# Redesigning a minibinder for a Metallosphaera hydrogenase maturation protease

Our target is a hydrogenase maturation protease from Metallosphaera, possibly a single domain of it: MRLIGVGNELHGDEGGRIVEDFGGLFIGPNLDAMDELMRDEDEVIVVDSAKSVRFLVLGLEEIYPGVLSYSELEEYLMRARMRGVKAKVTIVAFSRGHEGEARCFLTCLLSRRST

We start from this 91-residue minibinder: NNSRKKEAKKTLKKAKKLRKKAKDEGDKKIKKGYSVVIFVAESFIENPDDAKRLKLNVKELKKVAKHYKGKKREKFEDVIDDLKKIADSFD

Folding the sequences together gives this model.
């Protein structure tokens, strides 16, 4: 399992950086790196900050136009679904003031997988 | 074979024109849909024997179309139908 944080640092979208506290990698807006990072994983958690949602957890099959605030991430994920990704992909999006919910989710998720 | 590749290239060109039109009109939502159509067409051109992937992707593109309305949805569905005809040609 791999945790990947995304966001455009130039627009103040750094909420995905919380993955670093959980042993994940923050790649910012560098979505080109995601194909390589996902290639050999059984499960990938993508953590994104958002402005229009409070806290949201989605599977790759639920990504359609207008679902995510980060348009480039949404387009990438839709293409990944069309390509057929082997990894189970989960997207966690949260707005400012809802970081605690995202941290709780990641803590619970990682506790289950510790075996 | 080459015929399916040629039809996919026609669809790719049409989708690129429609994406440019959507970009020029500021319609980010439908521009994104055409970017995915372009990706599906390009993927098929790279692997023109992969009928299964194309059929799955046509089905998913029809779900994407449901997020549009009116004439924009109809135009998007017309492009998907071009890909569907290519997929059906394997039967």
């Amino acid at each position: 399992m791999r945790l990947i944080g995304v966001g455009n640092e130039l627009h103040g979208d750094e909420g995905g950086r919380i993955v670093e506290d959980f042993g994940g990698l923050f790649i910012g807006p560098n979505l080109d790196a995601m194909d390589e990072l996902m290639r050999d994983e059984d499960e990938v958690i993508v953590v994104d900050s958002a402005k229009s949602v409070r806290f949201l957890v989605l599977g790759l099959e639920e990504i359609y136009p207008g679902v995510l605030s980060y348009s480039e991430l949404e387009e990438y994920l839709m293409r990944a679904r069309m390509r057929g990704v082997k990894a189970k992909v989960t997207i966690v999006a949260f707005s400012r003031g809802h970081e605690g919910e995202a941290r709780c989710f990641l803590t619970c998720l990682l506790s289950r997988r510790s075996t | 074979n080459n015929s399916r590749k040629k039809e996919a290239k026609k669809t790719l060109k049409k989708a690129k024109k429609l994406r440019k039109k959507a970009k020029d009109e500021g319609d980010k939502k439908i521009k994104k849909g055409y970017s995915v159509v372009i990706f599906v067409a390009e993927s098929f051109i790279e692997n023109p024997d992969d009928a299964k992937r194309l059929k799955l992707n046509v089905k998913e593109l029809k779900k994407v179309a449901k997020h549009y309305k009116g004439k924009k949805r109809e135009k998007f569905e017309d492009v998907i139908d071009d890909l569907k005809k290519i997929a059906d040609s394997f039967d």

The site combines a target loop, carrying Tyr64 and Pro65, with a helix where Met78 and Met82 lie among the charged Glu74, Glu75, Arg79, Arg81 and Arg83. The binder meets it with its second and third helices. Every structure here, and every gain, loss or tie, is computed rather than measured.

## Round 1

With lysine in place of the binder's Glu7, the modelled complex seems about as tightly bound. Neither side chain makes steady target contact from this spot in helix 1, which may be why reversing the charge matters little. We keep the starting design.

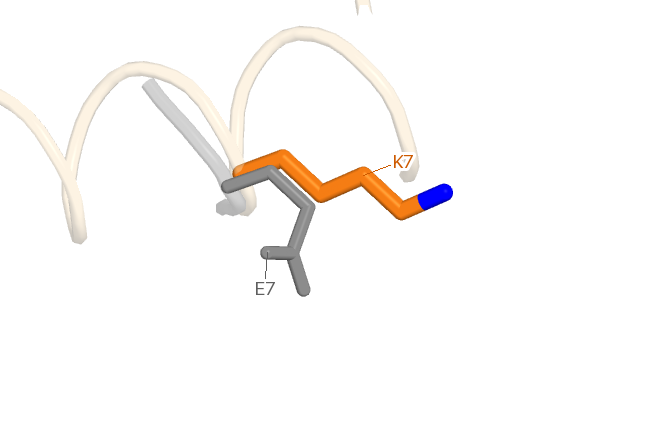
Lysine (orange) in place of binder Glu7 (gray), with no target residue, blue in other close-ups, near enough to draw. Here and below, any dashes link polar atoms that lie close in one sampled model; the discussion ignores those that don't recur across predictions.

## Round 2

Our model estimates that isoleucine in place of the binder's Ala41 boosts binding. Neither residue has a steady target partner from this helix 2 position, so the contacts don't explain the gain. We carry the isoleucine forward.

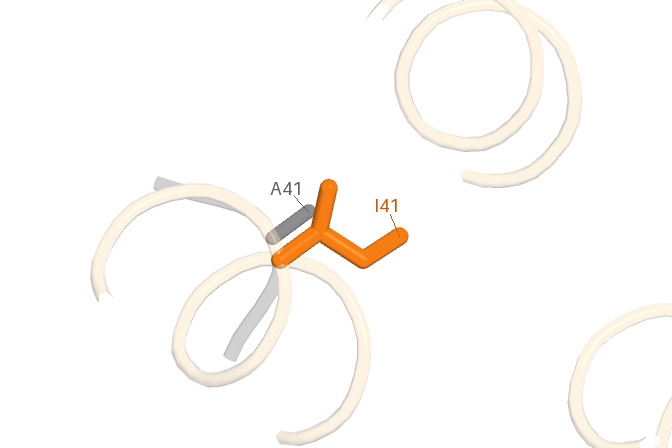
Isoleucine in place of binder Ala41, with no target residue near enough to draw.

## Round 3

With leucine in place of its Lys32, the binder is predicted to bind far more tightly. On helix 2, the lysine forms a salt bridge with target Glu74 and a hydrogen bond to Ser71. Leucine gives up both and rests against target Pro65, Ser71 and Glu75, while binder Arg53 gains a hydrogen bond to the backbone of target Met82.

Exposed polar interactions compete with water, so covering a proline ring with a nonpolar side chain may be worth more. We keep the leucine.

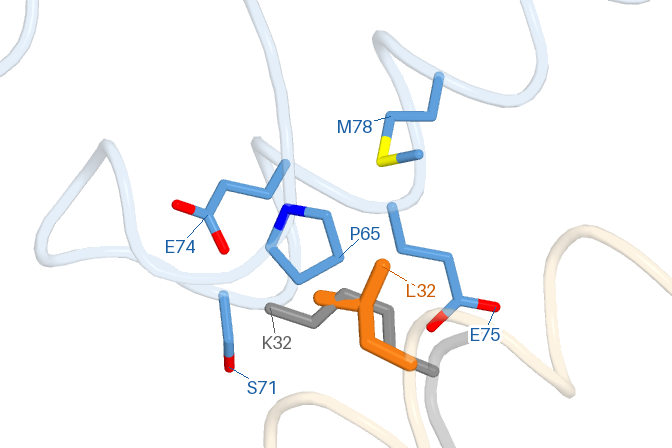
Leucine in place of binder Lys32, with target Pro65, Ser71, Glu74, Glu75 and Met78.

## Round 4

The variant with glutamine in place of Arg53, alanine in place of Glu60 and phenylalanine in place of Leu61 is a far weaker predicted binder than the best design so far. All three helix 3 positions still reach target Met82, but the salt bridge to target Arg81 disappears. Binder Phe39 and Val64 also lose touch with target Met82 and Met78, respectively. Lost charge pairing or added bulk could be responsible; we can't separate them.

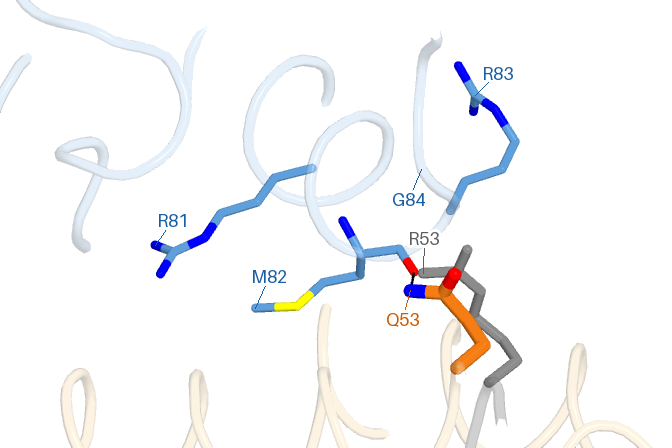
Glutamine in place of binder Arg53, with target Arg81, Met82, Arg83 and Gly84.

## Round 5

A binder with glutamine in place of Lys20, leucine in place of Ile30 and arginine in place of His67 is predicted to perform on a par with the best design so far. The first two positions make no steady target contact. On helix 3, arginine leans on target Tyr64 as histidine does, while binder Leu32 slips off target Ser71. We don't adopt this variant.

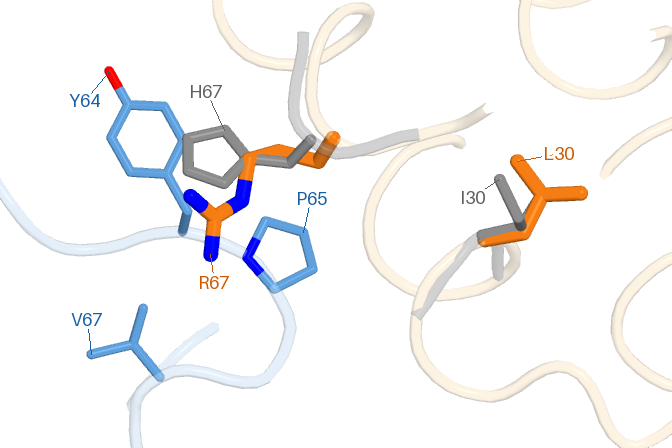
Arginine in place of binder His67 and leucine in place of Ile30, with target Tyr64, Pro65 and Val67.

## Round 6

With leucine in place of the binder's Gly33, methionine in place of Phe39 and leucine in place of Tyr68, the modelled complex seems far more loosely bound. Beforehand, Phe39 lies against target Arg79, Met82 and Arg83, while the other two only graze target Pro65. The variant can't be placed reliably. Losing that broad aromatic face is one plausible cause, though any of these mutations could contribute.

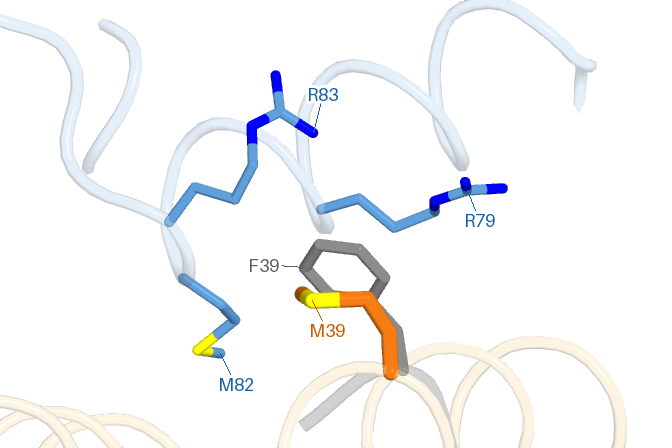
Methionine in place of binder Phe39, with target Arg79, Met82 and Arg83.

## Round 7

Our model estimates that isoleucine in place of the binder's Asn57 sharply diminishes binding. This helix 3 asparagine touches target Met82 and hydrogen-bonds to its backbone. A branched, nonpolar side chain may fit poorly there, but we have no trustworthy arrangement to inspect.

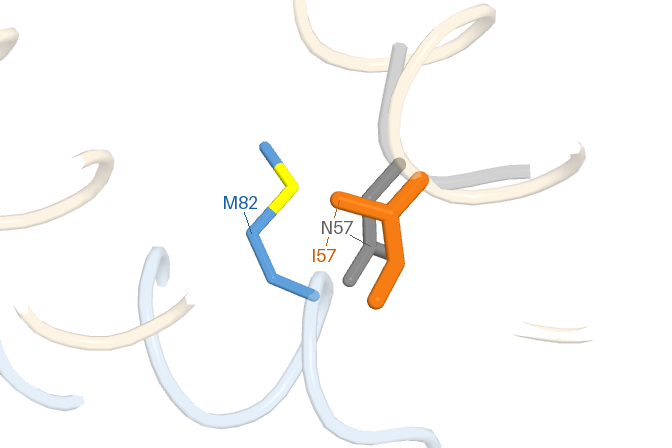
Isoleucine in place of binder Asn57, with target Met82.

## Round 8

With tyrosine in place of its Asn57, the binder is expected to bind far less tightly. Tyrosine touches target Met82 without the hydrogen bond, and binder Phe39 and Arg53 both lose their hold on that methionine. New links from binder Leu32 to target Met78 and binder Glu60 to target Tyr64 apparently don't compensate. Perhaps the ring crowds its neighbors.

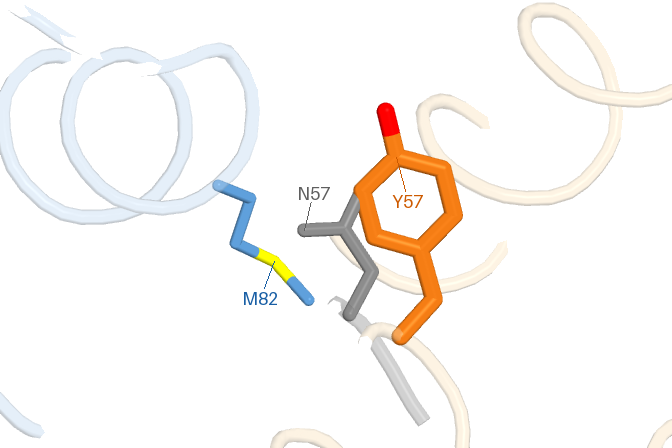
Tyrosine in place of binder Asn57, with target Met82.

## Round 9

The variant with alanine in place of Leu32, tyrosine in place of Val40 and leucine in place of Arg53 is a far weaker predicted binder than the best design so far. Its placement is uncertain, so we reason from the old contacts. The mutations shrink a side chain covering target Pro65, enlarge one beside target Met82, and remove a hydrogen-bond donor to that methionine's backbone. Each could hurt.

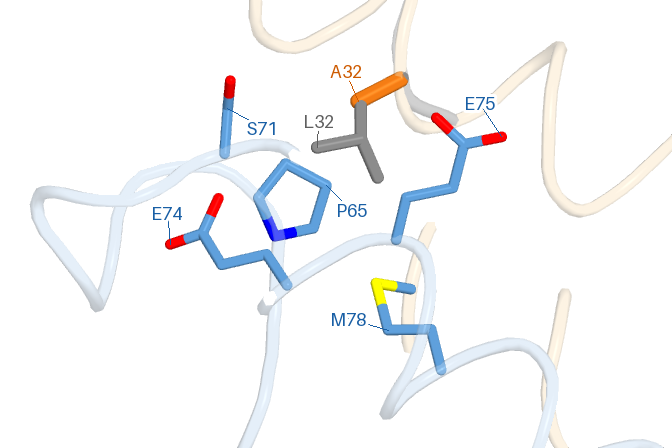
Alanine in place of binder Leu32, laid onto the earlier design's pose, with target Pro65, Ser71, Glu74, Glu75 and Met78.

## Round 10

A binder with asparagine in place of Lys75 is predicted to perform about as well as the best design so far. Neither residue steadily touches the target from helix 4, which fits the tie. Our design stays as it is.

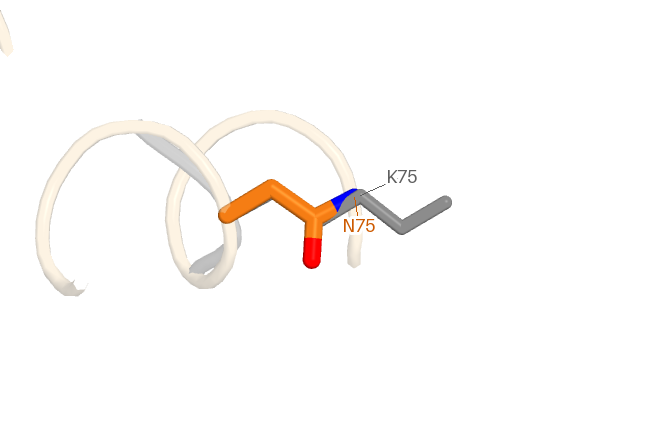
Asparagine in place of binder Lys75, with no target residue near enough to draw.

## Round 11

With leucine in place of the binder's Asn57, the modelled complex seems far more loosely bound. Leucine meets target Met82, but its side chain can't hydrogen-bond. Binder Leu61 loses that methionine, although binder Leu32 picks up target Met78. Taken together, isoleucine, tyrosine and leucine suggest that this position prefers something compact and polar.

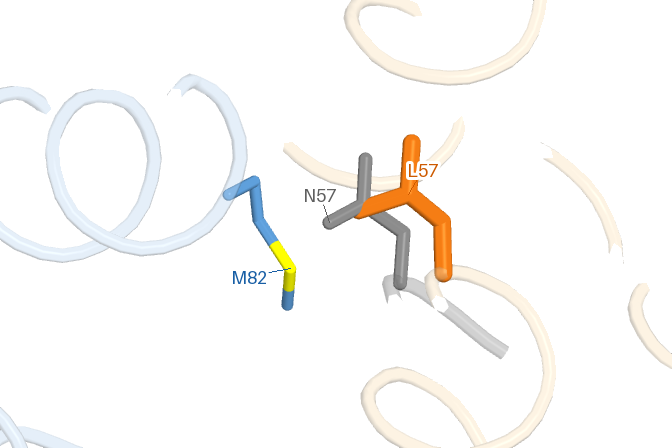
Leucine in place of binder Asn57, with target Met82.

## Round 12

Our model estimates that proline in place of the binder's Val40, arginine in place of His67 and asparagine in place of Lys75 together boost binding. Proline, on helix 2, keeps valine's contact with target Met82. Arginine lies along target Tyr64 and Pro65 and hydrogen-bonds to the latter's backbone, while the asparagine has no steady partner.

Elsewhere, binder Lys29 and Leu32 reach target Tyr70, leaving target Pro65 and Ser71, respectively. Binder Glu60 gains a hydrogen bond to target Tyr64. Notice that binder Asn57 loses its hydrogen bond, so that bond alone probably doesn't explain its sensitivity.

A closer fit to the target loop may underlie the gain. Proline is tempting to credit, since the other mutations appear in earlier ties, but it is never tested alone. We carry all three forward.

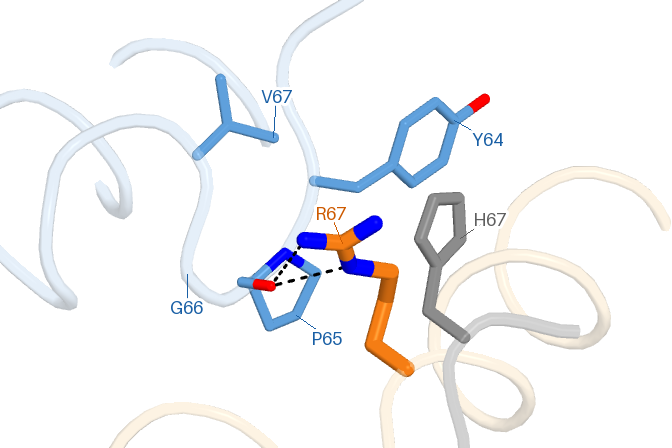
Arginine in place of binder His67, with target Tyr64, Pro65, Gly66 and Val67.

## Round 13

With lysine in place of its Glu60, the binder is predicted to bind far less tightly. Glutamate hydrogen-bonds to target Tyr64 and pairs with target Arg81. Lysine would bring like charges together, a likely penalty, though the variant's position on the target is unresolved.

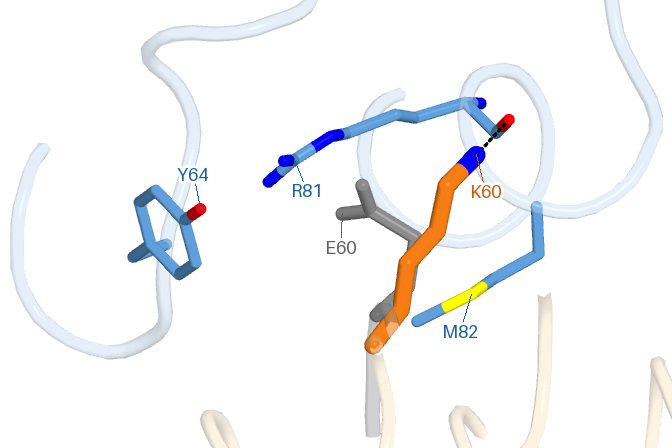
Lysine in place of binder Glu60, with target Tyr64, Arg81 and Met82.

## Round 14

The variant with methionine in place of Leu61 is a far weaker predicted binder than the best design so far. Leucine sits against target Met82, whereas methionine merely brushes it, and binder Val64 loses target Tyr64. Both side chains are hydrophobic, so leucine's branched shape seems to matter.

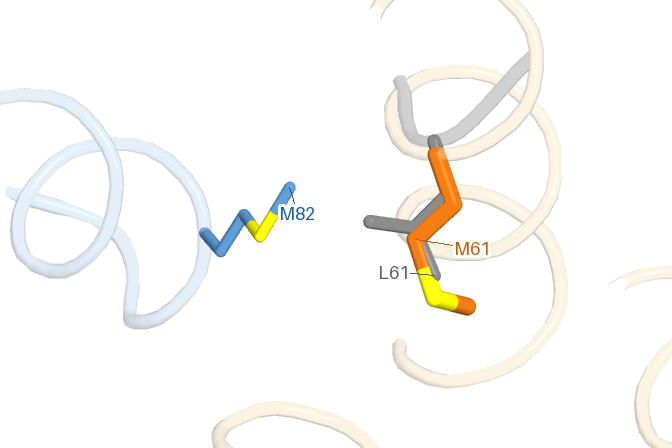
Methionine in place of binder Leu61, with target Met82.

## Round 15

A binder with proline in place of Glu60 is predicted to perform far worse than the best design so far. No dependable arrangement emerges. Proline can't reproduce glutamate's bonds to target Tyr64 and Arg81, and it may also distort helix 3.

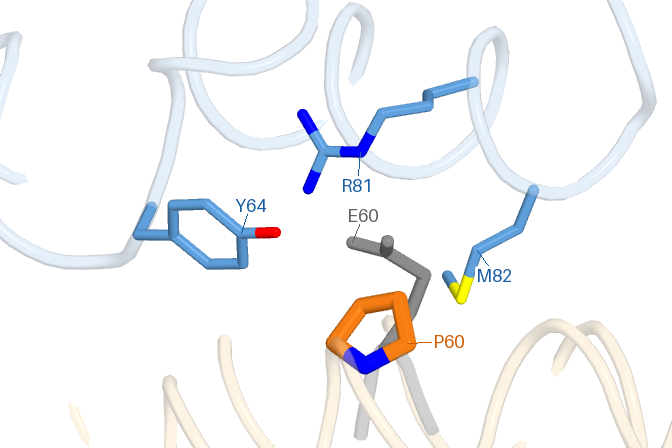
Proline in place of binder Glu60, laid onto the earlier design's pose, with target Tyr64, Arg81 and Met82.

## Round 16

With glutamate in place of the binder's Arg67, the modelled complex seems far more loosely bound. Glutamate still touches target Tyr64 but loses Pro65 and the backbone hydrogen bond. Binder Tyr68 also leaves that proline, and binder Glu60 loses its bond to target Tyr64. Contacts appear at target Met78, Met82 and Arg83, but the grip on the loop apparently counts for more.

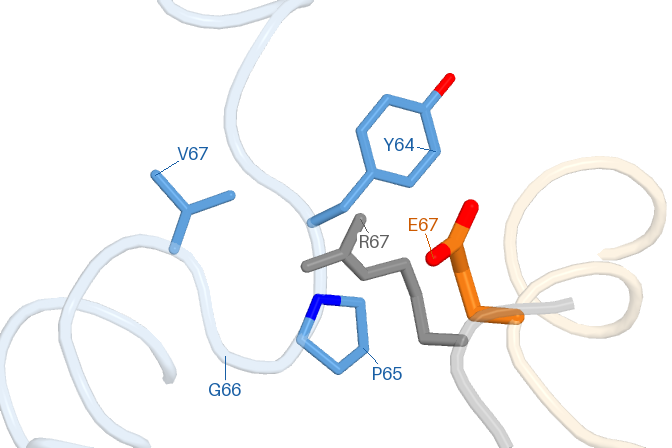
Glutamate in place of binder Arg67, with target Tyr64, Pro65, Gly66 and Val67.

## What this target wants

The best design comes from round 12. It carries Leu32, Pro40, Ile41, Arg67 and Asn75, has a confidently modelled interface, and is predicted to bind far better than the start.

Here is its sequence: NNSRKKEAKKTLKKAKKLRKKAKDEGDKKIKLGYSVVIFPIESFIENPDDAKRLKLNVKELKKVAKRYKGKKRENFEDVIDDLKKIADSFD

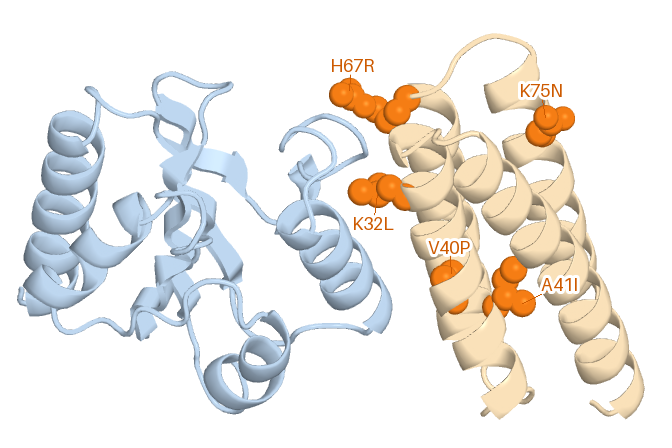
The final complex, with the target pale blue, the binder pale orange and the changed side chains as orange spheres.

At the target helix, the predictions favor well-fitted nonpolar side chains: binder Val36 against target Met78, and binder Phe39, Pro40 and Leu61 around target Met82, beside the binder's compact, polar Asn57. At the target loop, they favor leucine at binder position 32 and a long hydrogen-bond donor, arginine, at 67, supported by binder Lys29, Lys63, Val64 and Tyr68. The binder's acidic Glu60 joins the two regions through target Tyr64 and Arg81, and binder Ile41 helps without steady contact.

They argue against larger, more hydrophobic residues at binder position 57, methionine at 61, a negative charge at 67, and giving up the glutamate at 60.